# Reshaping a nanobody against acylphosphatase

The target is acylphosphatase from Bacillales.

Target sequence: MVRKKVTFSGRVQKVGFRLEIYCISQRMKLTGWVKNLKDGSVEAELQGEESQIYFLVNCMQSLKRASVKKMTITELPISEGEENFTIVG

Starting nanobody: EVQLVESGGGLVQTGDSLRLSCAASGSLTDVYISAWFRQAPGKQRELVARVSYDGTLYYADFAKVRFTISRDTAKQTVYLQMSSLRPEDTAVYYCAVLAGNRLYWGQGTQVTVSS

This is the structural model for those sequences.
């Protein structure tokens, strides 16, 4: 169980990017959230098994309808008792 | 319990081809993504290719020309056809399938390409 903050930069808004993160997260029962940032990037916090988060970020970097130019990942403390993944903005 | 079983790996020479197979040992429902990853010694596991439920394909840059992912949904099998193999392709190749509410990983099959 780990928690990571991931920021995706590039052509990642208005292309179904957050919805894809949501769909993959729900199918793997990851918890956390995803939102669009004002600078055009997408930010997510993902909590679950490290291999699941790794699978997700690789899938998002490969999404044909988007163009990820930069991705950053940082470690976060676990949020205990978190049960859902939500699109917050 | 469903298990993914990779096969088709081995020792080959530069320029050779290999076909990897990944078969599910039980019923998978609602397959969303099928993928091949690889992990070379001392490196992170990296995506090679994936196919989504709607047939959408992706290939990593190193695989675009030389590798082909395909699937047989009736047999619950995903394939990776690798051509023009190079020593840099030496790695353990892992199958991954996101189906239902679960991510499945295979145990891996070794591919070794000698010069």
């Amino acid at each position: 169980m780990v928690r990571k903050k991931v920021t995706f930069s590039g052509r990642v808004q208005k292309v179904g990017f957050r919805l894809e993160i949501y769909c993959i997260s729900q199918r793997m029962k990851l918890t956390g959230w995803v939102k669009n940032l004002k600078d055009g990037s997408v930010e997510a916090e993902l909590q679950g098994e490290e291999s699941q988060i790794y699978f997700l970020v690789n899938c998002m970097q490969s999404l044909k309808r988007a163009s990820v130019k930069k991705m950053t990942i940082t470690e976060l403390p676990i949020s205990e008792g978190e049960e859902n993944f939500t699109i917050v903005g | 319990e469903v298990q993914l079983v990779e096969s088709g790996g081995g020792l080959v020479q530069t320029g050779d081809s290999l076909r990897l197979s990944c078969a599910a040992s039980g019923s998978l429902t609602d397959v969303y993504i099928s993928a091949w990853f690889r992990q070379a010694p001392g490196k992170q596991r990296e995506l090679v290719a994936r196919v989504s439920y709607d047939g959408t394909l992706y290939y990593a840059d190193f695989a675009k020309v030389r590798f082909t992912i395909s699937r047989d949904t009736a047999k619950q099998t995903v394939y990776l056809q690798m051509s023009s193999l190079r020593p840099e392709d030496t790695a353990v190749y892992y199958c991954a399938v996101l189906a239902g509410n679960r991510l499945y990983w295979g145990q891996g099959t070794q591919v070794t390409v000698s010069s």

All structures and binding changes described here are computed predictions, not laboratory measurements.

## CDR1 and CDR2

What does D30Y+R50Y do to the starting design, our first reference? Binder Asp30 forms a salt bridge with target Arg27, while binder Arg50 rests against target Cys59 and hydrogen-bonds to its backbone and to Ser62.

Prediction: The pair is predicted to weaken binding greatly, and the nanobody cannot be placed with confidence. Losing charged and polar contacts may be responsible, but neither swap can be blamed individually.

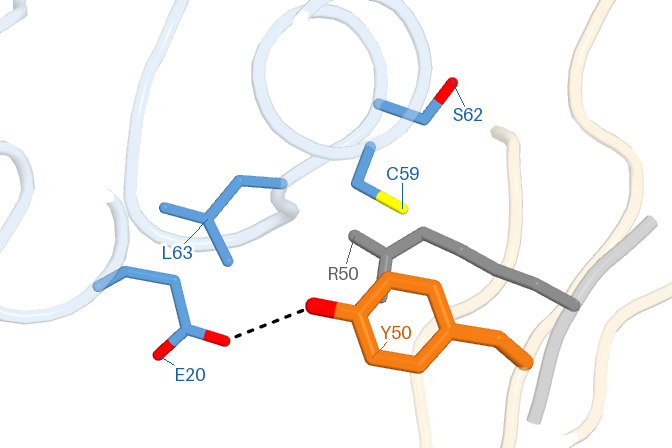
R50Y near target Glu20, Cys59, Ser62 and Leu63, with the old side chain gray, the new one orange and target residues blue. Only one of the repeated predictions is pictured each time, with dashes for its possible hydrogen bonds; the discussion ignores those that don't recur across predictions.

How does Y32R fare? Binder Tyr32 hydrogen-bonds to target Glu20 and lies against Ile24 and Arg27.

Prediction: This is a large predicted loss, with no reliable binding geometry. Arginine might pair with target Glu20, but it probably covers Ile24 less well than a ring and brings positive charge near Arg27.

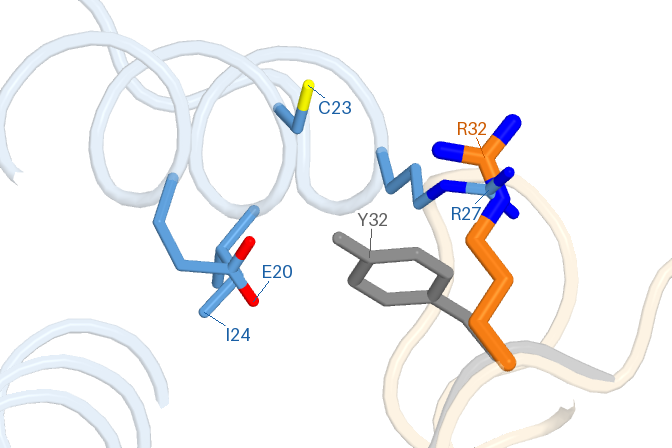
Y32R, overlaid on the reference pose, with target Glu20, Cys23, Ile24 and Arg27.

What about Y58R, where binder Tyr58 touches target Ser62?

Prediction: The swap is predicted to strengthen binding, and this variant becomes the reference. Arg58 extends along target Ser62, Leu63 and Lys64, although binder Leu103 loses touch with target Met28. A long, flexible side chain may follow this stretch of the target better.

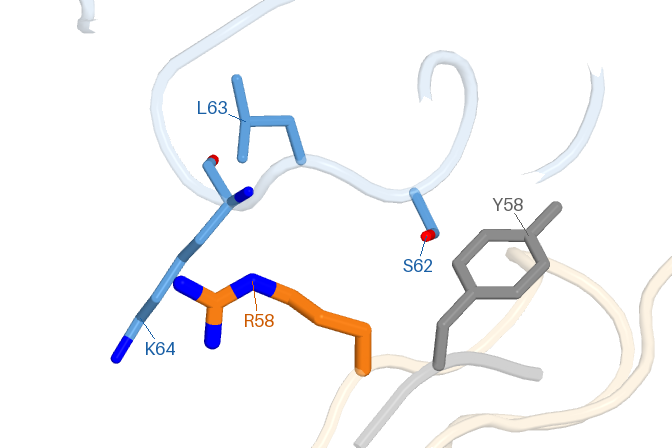
Y58R beside target Ser62, Leu63 and Lys64.

Does S34E matter, given that binder Ser34 has no consistent contact with the target?

Prediction: It is predicted to be deleterious. Glu34 finds no lasting partner either, so contacts do not explain the result. A larger, charged residue may fit poorly within the nanobody itself.

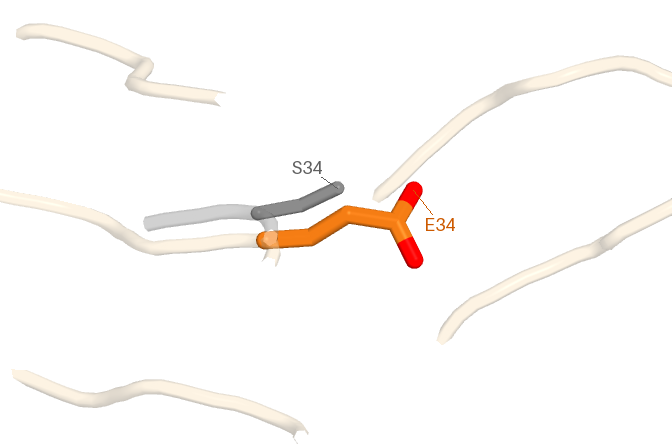
S34E, with no target residue close enough to be drawn.

## CDR2 and its neighboring loops

What follows from R50S+N101D? In this reference, binder Arg50 has a salt bridge with target Glu20 alongside its bonds to Cys59 and Ser62. Binder Asn101 touches target Lys29.

Prediction: The variant is expected to be a much weaker binder, and its placement is uncertain. Serine is probably too short to replace arginine's contacts, though the CDR3 swap could also contribute.

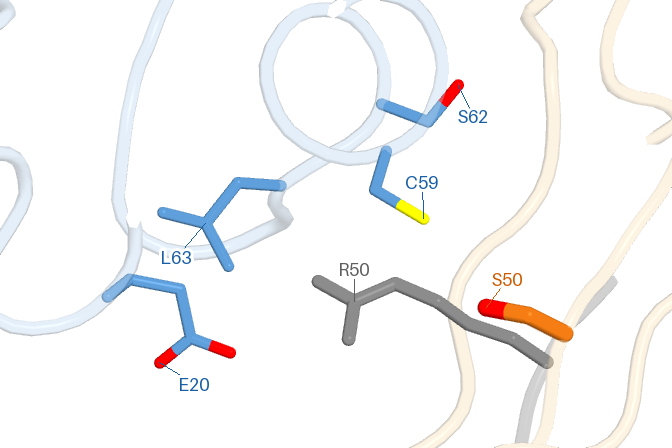
R50S with target Glu20, Cys59, Ser62 and Leu63.

How do the two rings of I33F+R58F affect binding? Binder Ile33 sits against target Ile24 and Phe55, and binder Arg58 runs along target Ser62, Leu63 and Lys64.

Prediction: Together they are predicted to be highly damaging, and no trustworthy complex emerges. Phenylalanine could crowd the hydrophobic contact at 33 or lack the reach needed at 58; this variant cannot separate the two.

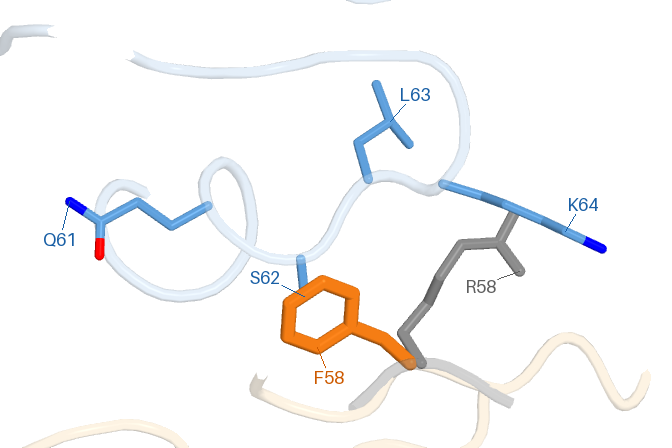
R58F, overlaid on the reference pose, with target Gln61, Ser62, Leu63 and Lys64.

What happens with S52D? Binder Ser52 in CDR2 has no regular partner on the target.

Prediction: It is predicted to be beneficial and joins the reference. Asp52 lies near the like-charged target Glu20, and binder Leu103 regains target Met28. Meanwhile, binder Tyr32, Arg45 and Arg58 lose interactions with target Ile24, Tyr54 and Lys64, respectively. These changes offer no clear explanation for the gain.

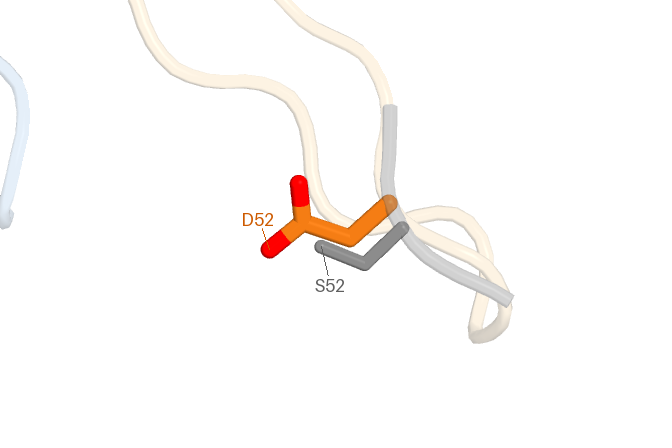
S52D, with no target residue near enough to show.

Where does R58N+N101T lead? Binder Arg58 now touches only target Ser62, and binder Asn101 meets target Lys29.

Prediction: The result is a predicted gain, and both swaps are carried forward. Binder Asn58 keeps the Ser62 contact and hydrogen-bonds to the backbone of target Lys64, while Thr101 stays against target Lys29. The backbone of binder Gly100 gains a hydrogen bond to target Arg27, and binder Arg50 loses those to target Cys59 and Ser62. The new bonds may outweigh the lost ones, but neither swap earns separate credit.

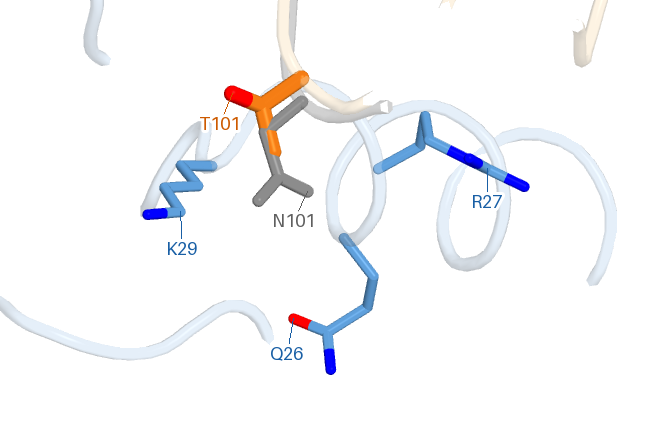
N101T beside target Gln26, Arg27 and Lys29.

## Facing the target's helices

What is the effect of Y32N, now that binder Tyr32 touches just target Arg27?

Prediction: It is predicted to weaken binding sharply, leaving no dependable pose. Asparagine is polar like tyrosine's tip, but probably lacks the size and nonpolar surface to cover this helix.

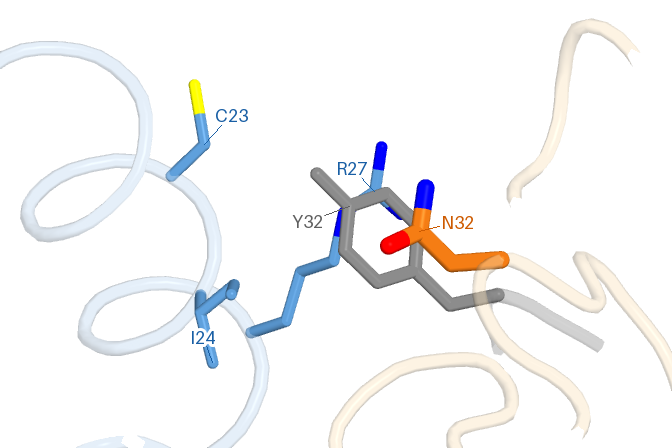
Y32N with target Cys23, Ile24 and Arg27.

How does I33V+R50D compare with the reference? Binder Ile33 contacts target Ile24 and Phe55, while binder Arg50 pairs with target Glu20 and touches Cys59.

Prediction: A large loss is predicted, with the nanobody's position unresolved. Aspartate may repel target Glu20, and the shorter valine may leave a gap. Either or both could matter.

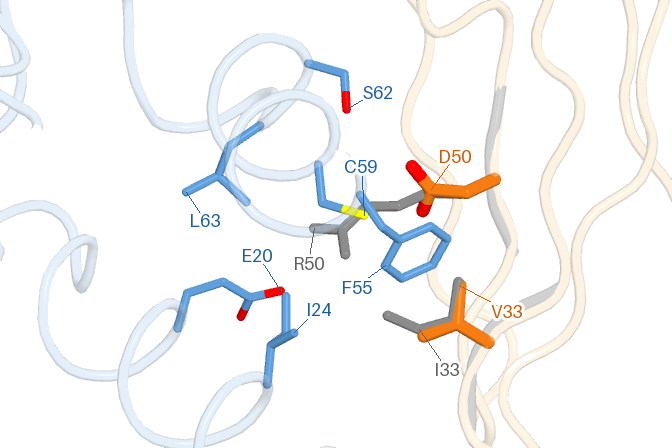
I33V+R50D, overlaid on the reference pose, with target Glu20, Ile24, Phe55, Cys59, Ser62 and Leu63.

And I33L alone, which moves the branch in the binder side chain lying against target Ile24 and Phe55?

Prediction: The swap is predicted to be strongly deleterious. Leu33 keeps target Phe55 but loses Ile24, and binder Ala96 also parts from Phe55. Since leucine is similarly hydrophobic, isoleucine's shape seems to be what lets it span both target residues.

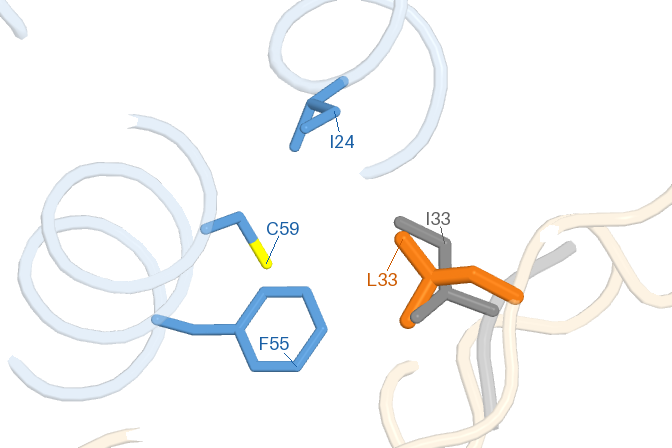
I33L with target Ile24, Phe55 and Cys59.

What comes of R50F+G100F? Binder Arg50 bridges to target Glu20 and touches Cys59; the backbone of binder Gly100 hydrogen-bonds to target Arg27.

Prediction: The pair is predicted to be advantageous and enters the reference. Phe50 lies against target Cys59, Ser62 and Leu63, whereas Phe100 only grazes Arg27. Binder Tyr32 regains its hydrogen bond to target Glu20 and adds packing with Glu20 and Cys23. Binder Asp30 loses a backbone bond to target Arg27, and binder Ala96 leaves target Phe55. A ring at 50 may suit this largely nonpolar patch and free Glu20 for Tyr32, though this variant alone cannot apportion the gain.

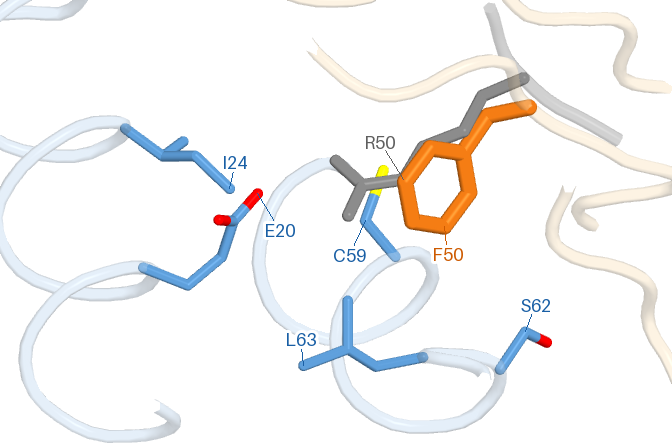
R50F among target Glu20, Ile24, Cys59, Ser62 and Leu63.

## Around target Glu20 and Lys29

What do the positive charges of D52R+T101K bring? Binder Asp52, still near target Glu20, now has a salt bridge with Arg65. Binder Thr101 touches target Lys29.

Prediction: This variant is expected to be a far weaker binder, and no convincing arrangement is found. Repulsion from target Arg65, Lys29 or both is a plausible cause.

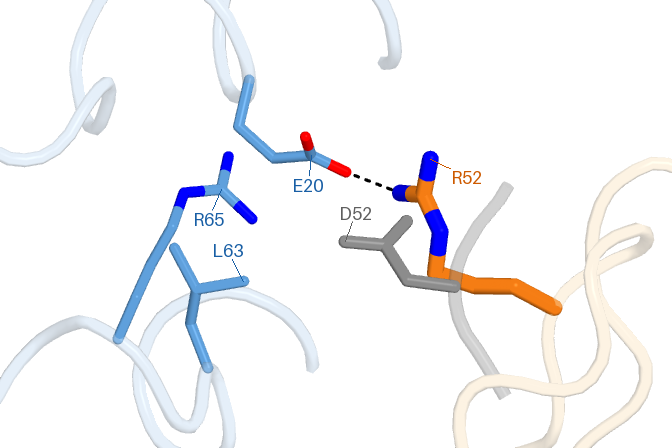
D52R with target Glu20, Leu63 and Arg65.

How about T101Y by itself, replacing the binder threonine next to target Lys29?

Prediction: It is predicted to be very damaging, with a pose too uncertain to read contacts from. Both asparagine and threonine are accommodated here, so the ring may simply be too bulky.

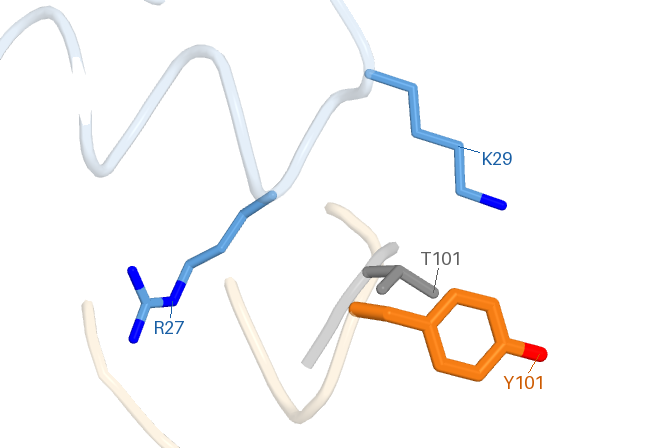
T101Y, overlaid on the reference pose, with target Arg27 and Lys29.

What does D52Y change? Binder Asp52 has both the like charge of target Glu20 and its partner Arg65 nearby.

Prediction: The swap is predicted to weaken binding. Tyr52 hydrogen-bonds to target Glu20 and touches Leu63, while binder Ala96 and Leu103 pick up target Phe55 and Gln52. However, the salt bridge disappears, and binder Tyr32 loses its packing with target Glu20, Cys23 and Ile24. The new contacts apparently displace more valuable ones.

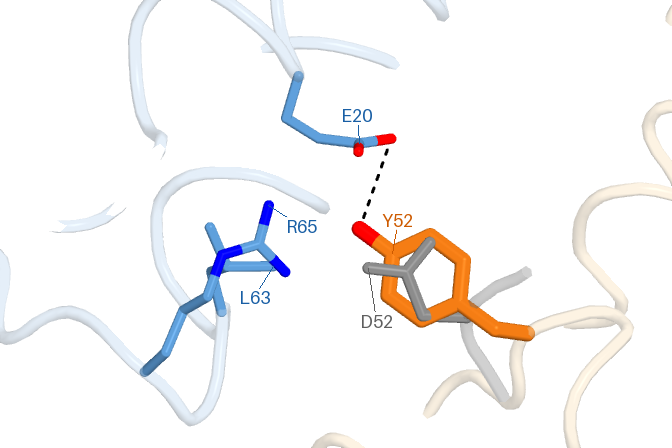
D52Y with target Glu20, Leu63 and Arg65.

What happens with Y32M? Binder Tyr32 hydrogen-bonds to target Glu20 and lies across Glu20, Cys23, Ile24 and Arg27.

Prediction: This is a predicted loss. Met32 retains target Cys23, Ile24 and Arg27 but not Glu20, and the backbones of binder Asp30 and Phe100 gain hydrogen bonds to target Arg27. Methionine seems to supply much of the nonpolar surface but cannot replace the hydroxyl.

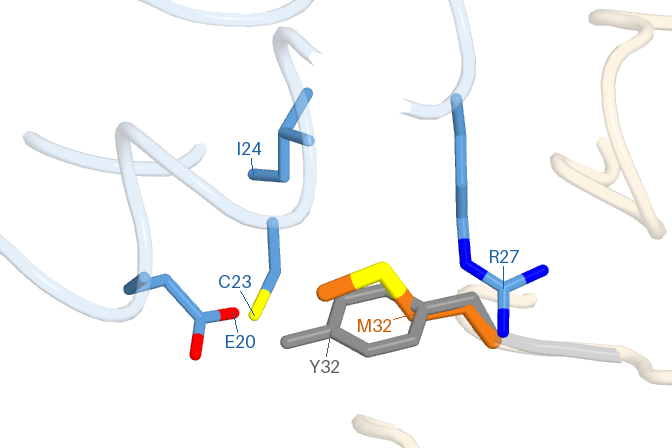
Y32M with target Glu20, Cys23, Ile24 and Arg27.

What does F50R do, restoring arginine while binder Phe100 stays? Binder Phe50 covers target Cys59, Ser62 and Leu63.

Prediction: The reversal is predicted to weaken binding greatly. Arg50 touches target Cys59 and pairs with Glu20 again, while binder Asn58 and Ala96 regain target Ser62 and Phe55. Binder Tyr32, however, loses target Glu20 and Cys23. This isolates the value of Phe50 and supports the idea that arginine competes with Tyr32 for Glu20.

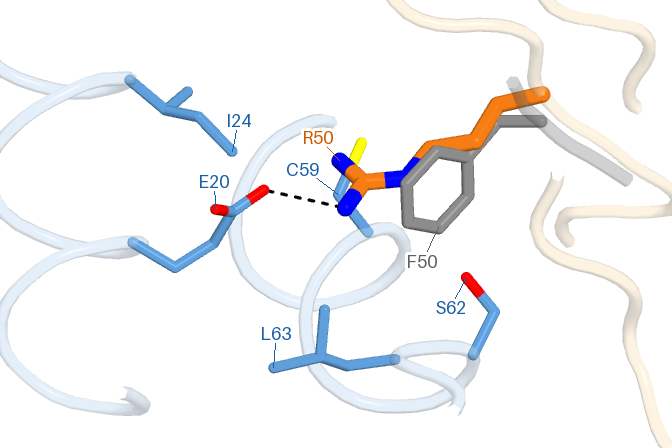
F50R among target Glu20, Ile24, Cys59, Ser62 and Leu63.

## The whole interface

The best design carries R50F+S52D+Y58N+G100F+N101T and is expected to be a much stronger binder than the starting nanobody.

Final sequence: EVQLVESGGGLVQTGDSLRLSCAASGSLTDVYISAWFRQAPGKQRELVAFVDYDGTLNYADFAKVRFTISRDTAKQTVYLQMSSLRPEDTAVYYCAVLAFTRLYWGQGTQVTVSS

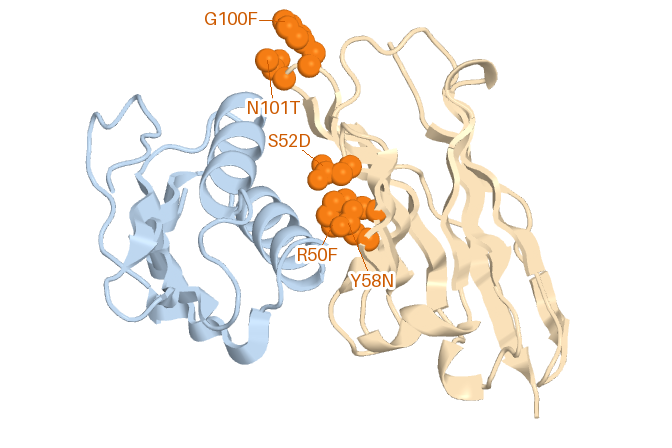
The final complex, with the target pale blue, the binder pale orange and side chains that differ from the start as orange spheres.

What does this target want from a binder? The predictions favor a hydrophobic center over target Ile24, Met28 and Phe55, supplied by binder Ile33, Phe37, Leu98, Leu103 and Trp105. Of these, only Ile33 is varied, and its exact shape appears important. They also favor tyrosine at binder position 32, to cover the helix and bond with target Glu20, and phenylalanine at 50, against target Cys59 and Leu63.

Around that center, the favored design has acidic Asp30 and Asp52 facing target Arg27 and Arg65, and compact polar residues at 58 and 101 meeting the target's Lys64 backbone and Lys29. Any separate benefit of binder Phe100 remains unshown.

On the binder, the predictions argue against replacing Tyr32 or Ile33, and against glutamate at 34, arginine at 50 and tyrosine at 52 or 101. Adding positive charges at 52 and 101 together, opposite the target's basic residues, is also disfavored.